The starting design is a 90-residue minibinder modelled against a DUF22 domain-containing protein from Methanococcus voltae. The structures and binding changes described here are computed, not measured.

Target sequence: MFRIIGKIKKIEGELSDKNIKDANLHFELTGNKVLLLADEDITVKKGDIKEIKVEKIALEPRSVIVKSAYKLNKYGSVISVGEEIPVPFESQRDIDRVIFLATIDGEIKKGDLVGGLVLLKAEQE

Starting design: GDGDDDDDDDKENKGIIKLAKALIALLILKLKELEENGEDGPIELLIQILSIIEALRYIYVYIAKYPKFQKIFKLIAEDRYKEAKEVLKQ

The binder rests mainly on its first two helices. In helix 1, Ile16, Leu19 and Leu26 lie against target residues including Phe89, Val64 and Leu15, respectively. Helix 2, from Glu44 to Tyr62, follows the target's Val64–Lys71 stretch and reaches its Phe89, Glu90 and Arg93. Each mutant is built on and compared with the working design, the best one so far.

In which direction does p.Gln48His/p.Glu54Lys push predicted binding?

Result: Nowhere; it stays about level. Binder His48 keeps glutamine's hydrogen bond to the target's Lys67 backbone but loses its packing against Val66. Binder position 54 only grazes the target with either charge. Neither swap is kept.

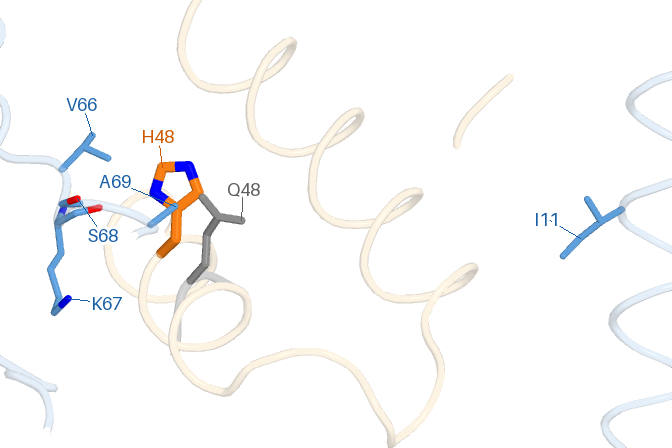
Binder p.Gln48His near target Val66, Lys67 and Ala69, with the old side chain gray, the new one orange and target residues blue. Here and below, any dashes link polar atoms that lie close in one sampled model; the text follows the consensus of the predictions, so the two can differ.

True or false: p.Gly3Asp/p.Lys30Arg changes predicted binding very little.

Result: True. Binder loop position 3 has no lasting target contact either way, and in helix 1, Arg30 gives up only lysine's faint touch on target Glu14. The working design stands.

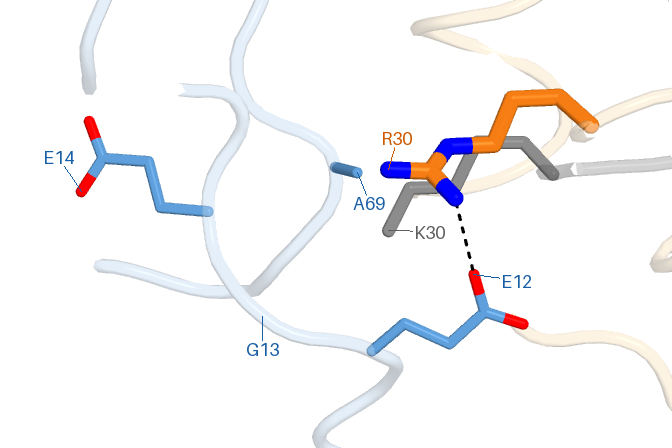
Binder p.Lys30Arg near target Glu12, Gly13 and Glu14.

Predict the direction in which p.Ile43Leu/p.Glu54Gln shifts affinity.

Result: Neither direction; affinity is likely unchanged. Both helix 2 positions are peripheral. Binder Leu43 brushes target Ser77 and Thr103 instead of Leu101, and Gln54 loses a marginal contact with target Lys67. Both swaps are dropped.

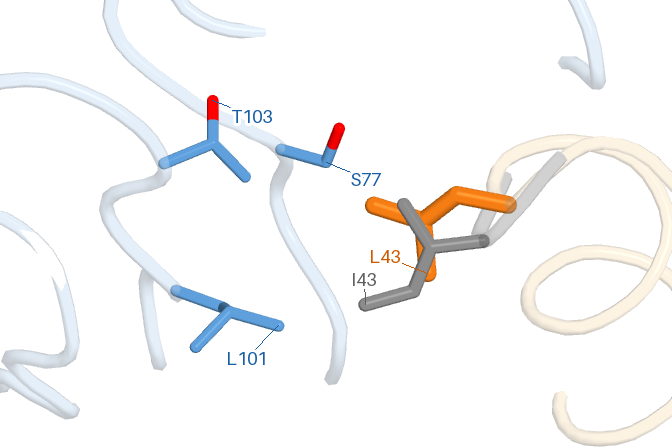
Binder p.Ile43Leu near target Ser77, Leu101 and Thr103.

Would p.Ile43Leu/p.Leu45Met disrupt binding?

Result: No, modelled binding looks undisturbed. Binder Leu43 skims target Ser77 and Leu101, while Met45 loses leucine's light touch on target Ala69. These conservative swaps bury little and are not retained.

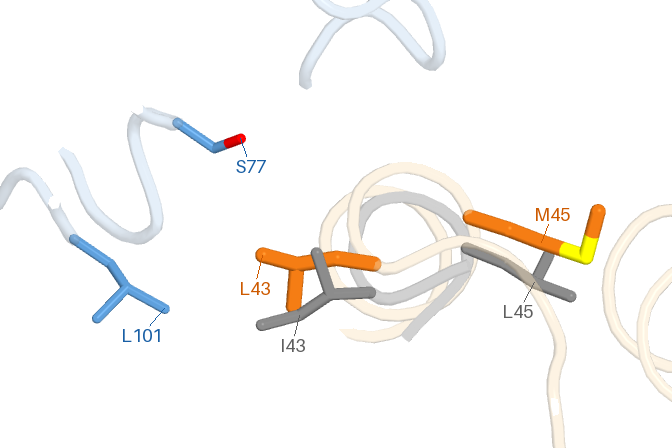
Binder p.Ile43Leu/p.Leu45Met with target Ser77 and Leu101.

Can you tell how binding shifts, if at all, with p.Glu54Lys alone?

Result: It is predicted to hold steady. Binder Lys54 now hydrogen-bonds to the target's Val81 backbone, but an edge bond competing with water may be worth little. Glu54 stays.

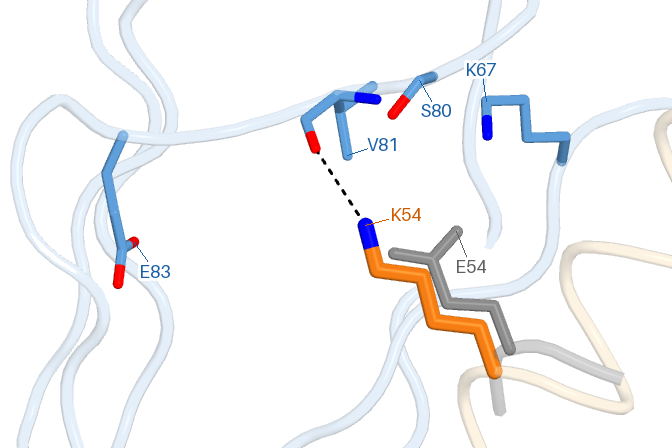
Binder p.Glu54Lys near target Lys67, Ser80 and Val81.

In which direction does p.Leu26Gln/p.Lys85Leu push predicted binding?

Result: Downward. Binder Leu26 packs against target Glu14 and Leu15, whereas polar Gln26 only grazes Asn24 and Leu29. In helix 4, Leu85 trades a salt bridge with target Asp22 for packing against Ile20. Either swap could be responsible, and both are discarded.

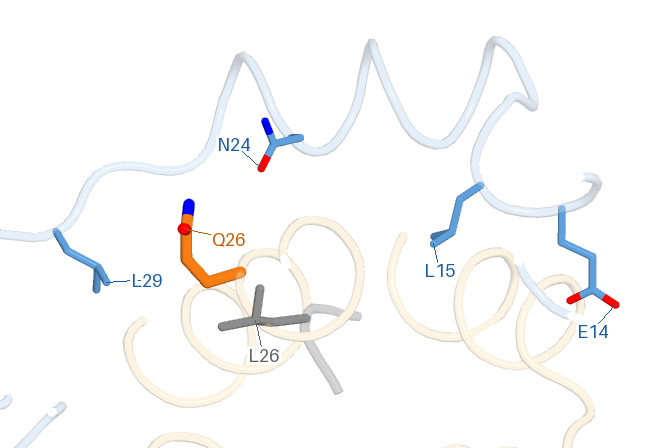
Binder p.Leu26Gln near target Glu14, Leu15, Asn24 and Leu29.

True or false: p.Tyr58Arg changes predicted binding very little.

Result: False; it improves. In helix 2, Tyr58 packs against and hydrogen-bonds to target Arg93. Arg58 instead donates a hydrogen bond to the target's Val87 backbone, which plausibly outweighs the like charge of nearby Arg93. The binder also resettles, bringing its Ala25 onto target Phe27 and its Lys85 onto target Leu25. This mutant becomes the working design.

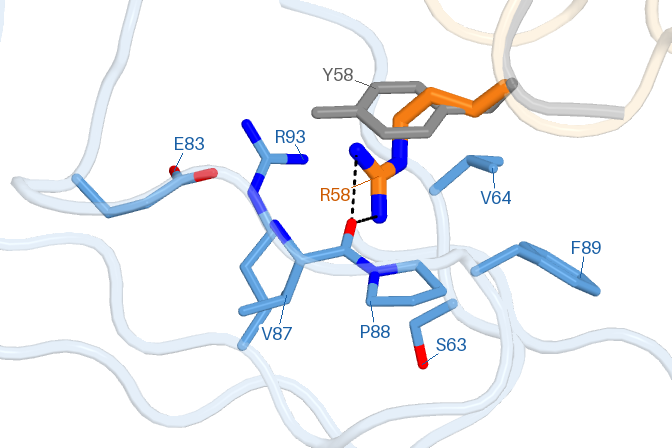
Binder p.Tyr58Arg among target Val64, Val87, Pro88, Phe89 and Arg93.

Predict the direction in which p.Asp7Pro/p.Lys14Arg shifts affinity.

Result: Upward; affinity likely rises. Binder loop position 7 makes no lasting contact before or after, and Arg14, in helix 1, gains just a glancing one with target Glu125. The pose moves, but these contacts do not explain the gain, and neither swap can be credited alone. Both join Arg58 in the working design.

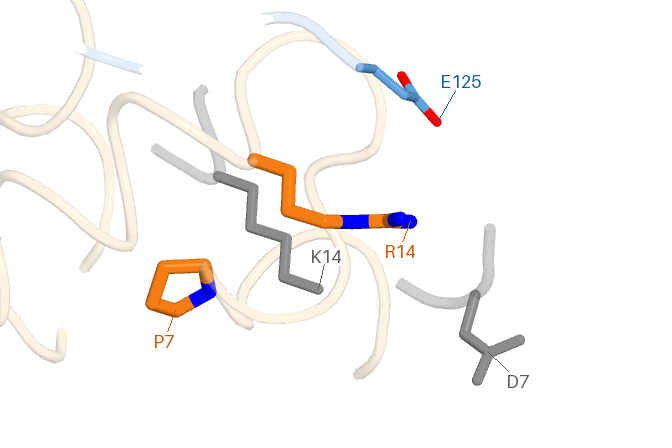
Binder p.Asp7Pro/p.Lys14Arg with target Glu125.

Would p.Glu12Asp/p.Leu45Val disrupt binding?

Result: No, computed binding is about the same. Either acid at binder loop position 12 just reaches target Glu125, and Val45 adds only a faint contact with target Ala69. Shortening these fringe side chains seems to matter little, and the swaps are set aside.

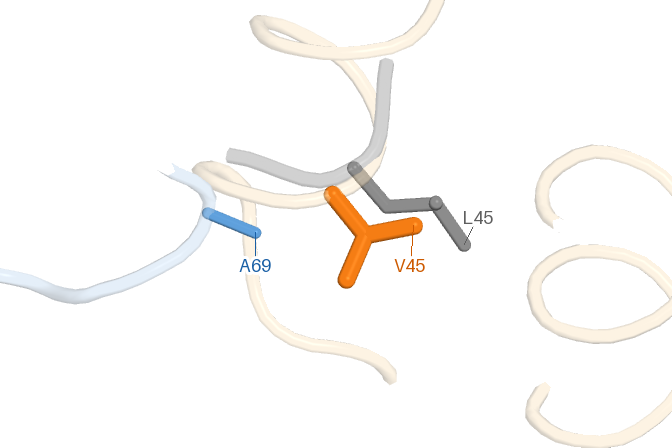
Binder p.Leu45Val near target Ala69.

How does binding shift, if at all, with p.Leu26Gln on its own?

Result: It is predicted to shift downward. Binder Leu26 now sits against target Leu15 and Leu29. Gln26 leaves Leu15 for Phe27 while keeping Leu29, and binder Gln48 slips off target Val66. A polar amide probably suits this greasy patch poorly, so Leu26 stays.

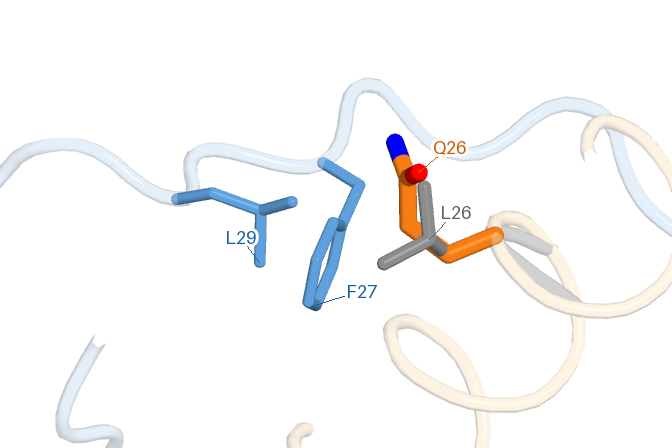
Binder p.Leu26Gln near target Phe27 and Leu29, with the old binder laid onto the new pose.

In which direction does p.Glu35Phe/p.Ala55Ile push predicted binding?

Result: Sharply downward. No reliable pose emerges, so the new contacts are unknown. In the working design, Glu35 has no lasting target contact, while Ala55 lies against target Val64. A branched isoleucine may not fit there, although the exposed phenylalanine could also contribute. Both are rejected.

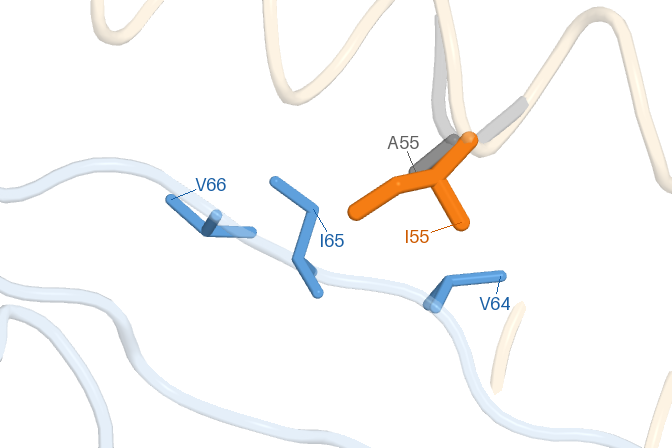
Binder p.Ala55Ile near target Val64, Ile65 and Val66, with the mutant laid onto the earlier design's pose.

True or false: p.Glu44Ser/p.Tyr62Gln changes predicted binding very little.

Result: False; it deteriorates greatly. Binder Glu44 packs against target Ala69 and Lys71 and hydrogen-bonds to Ser77, but the short serine scarcely reaches Ala69. Binder Tyr62 packs against target Phe89 and hydrogen-bonds to Glu90, while glutamine merely brushes them. Helix 2 appears to lose its hold at both ends, though the cost of each swap is unknown. Neither is kept.

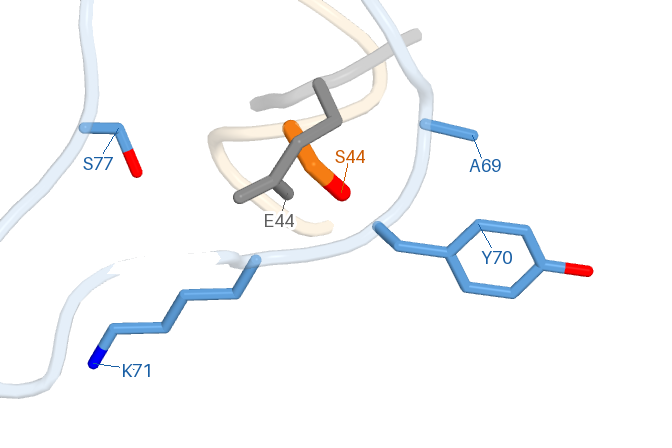
Binder p.Glu44Ser near target Ala69, Lys71 and Ser77.

Predict the direction in which p.Ile16Val shifts affinity.

Result: Neither direction; affinity likely holds. The smaller binder Val16 loses target Arg62 but still packs against Phe89, perhaps the more important partner. Binder Leu26 also picks up target Val66. Ile16 remains.

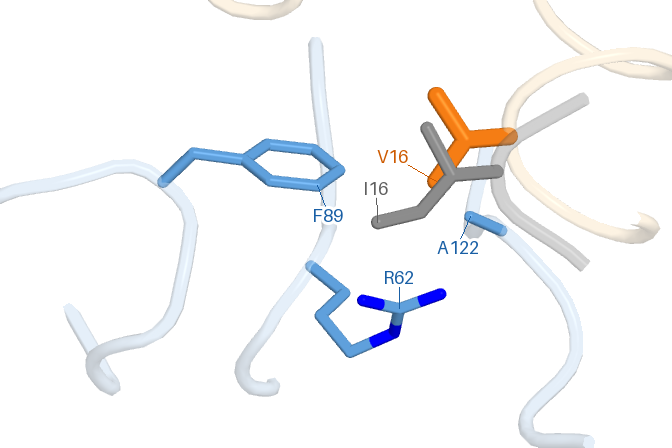
Binder p.Ile16Val near target Arg62 and Phe89.

Would p.Leu29Tyr/p.Leu34Phe disrupt binding?

Result: No, predicted binding barely changes. Neither helix 1 leucine has a lasting target contact. Binder Tyr29 reaches target Asn19 and Phe34 reaches target Ile4, yet the added packing brings no evident benefit, and the leucines stay.

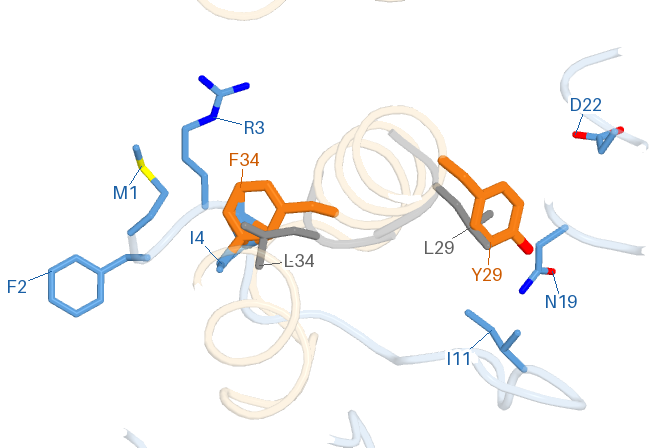
Binder p.Leu29Tyr/p.Leu34Phe with target Ile4 and Asn19.

Can you tell how binding shifts, if at all, with p.Ala22Lys/p.Leu26Asp?

Result: It is predicted to fall steeply. Binder Ala22 has no lasting contact in the working design, and Lys22 only skims target Leu29 and Thr30. Binder Asp26 keeps target Leu29 but loses Leu15. A charge on this hydrophobic patch is probably costly, consistent with the glutamine mutants, but Lys22 may share the blame. Both are discarded.

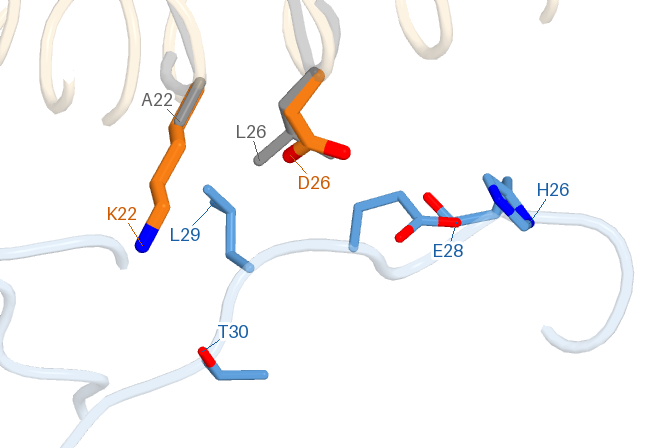
Binder p.Ala22Lys/p.Leu26Asp near target Leu29 and Thr30, with the old binder laid onto the new pose.

In which direction does p.Glu36Lys push predicted binding?

Result: Nowhere; it stays put. Binder position 36, in helix 1, makes no lasting target contact with either charge. The swap is not kept.

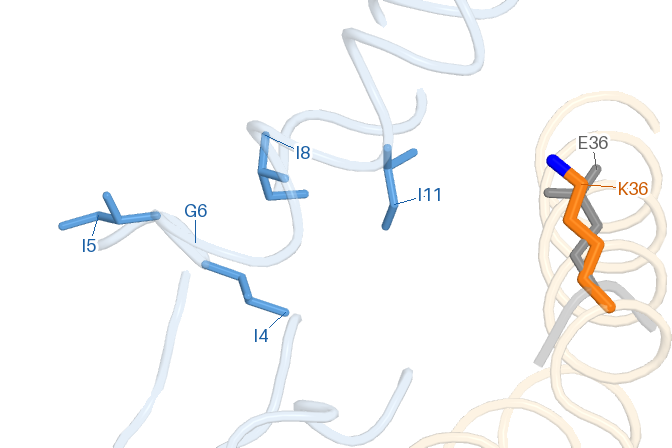
Binder p.Glu36Lys with target Ile4, Ile5 and Ile8.

The best design overall is p.Asp7Pro/p.Lys14Arg/p.Tyr58Arg. It is predicted to bind far better than the start, with a confidently modelled interface.

Final design: GDGDDDPDDDKENRGIIKLAKALIALLILKLKELEENGEDGPIELLIQILSIIEALRRIYVYIAKYPKFQKIFKLIAEDRYKEAKEVLKQ

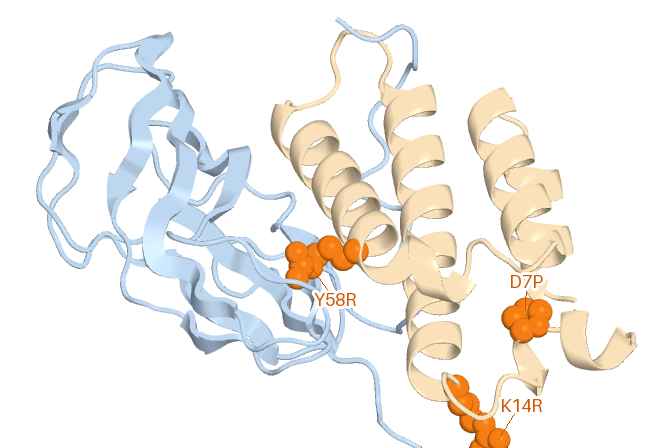
The final complex, with the target pale blue, the binder pale orange and side chains that differ from the start as orange spheres.

The predictions favor a hydrophobic binder face with well-placed hydrogen bonds. On helix 1, that means leucine at 26 against target Leu15 and Leu29, and isoleucine or valine at 16 against target Phe89. Binder Leu19, Ile47, Ile52 and Ile59 add nonpolar packing, and Ser51 bonds to the target's Lys67 backbone, though none of these is varied.

On helix 2, the predictions favor arginine at 58, which finally packs against target Val64 and bonds to the Val87 and Pro88 backbone. They also support keeping the long Glu44, a hydrogen-bonding side chain at 48, the small Ala55 and the aromatic Tyr62, and adding Pro7 and Arg14 elsewhere, although all this evidence comes from paired swaps. Polar or charged residues at binder position 26 look best avoided, as do bulk at 55 and trimming 44 and 62 together. The swaps tried at fringe positions such as 36, 43, 45 and 54 offer no predicted gain.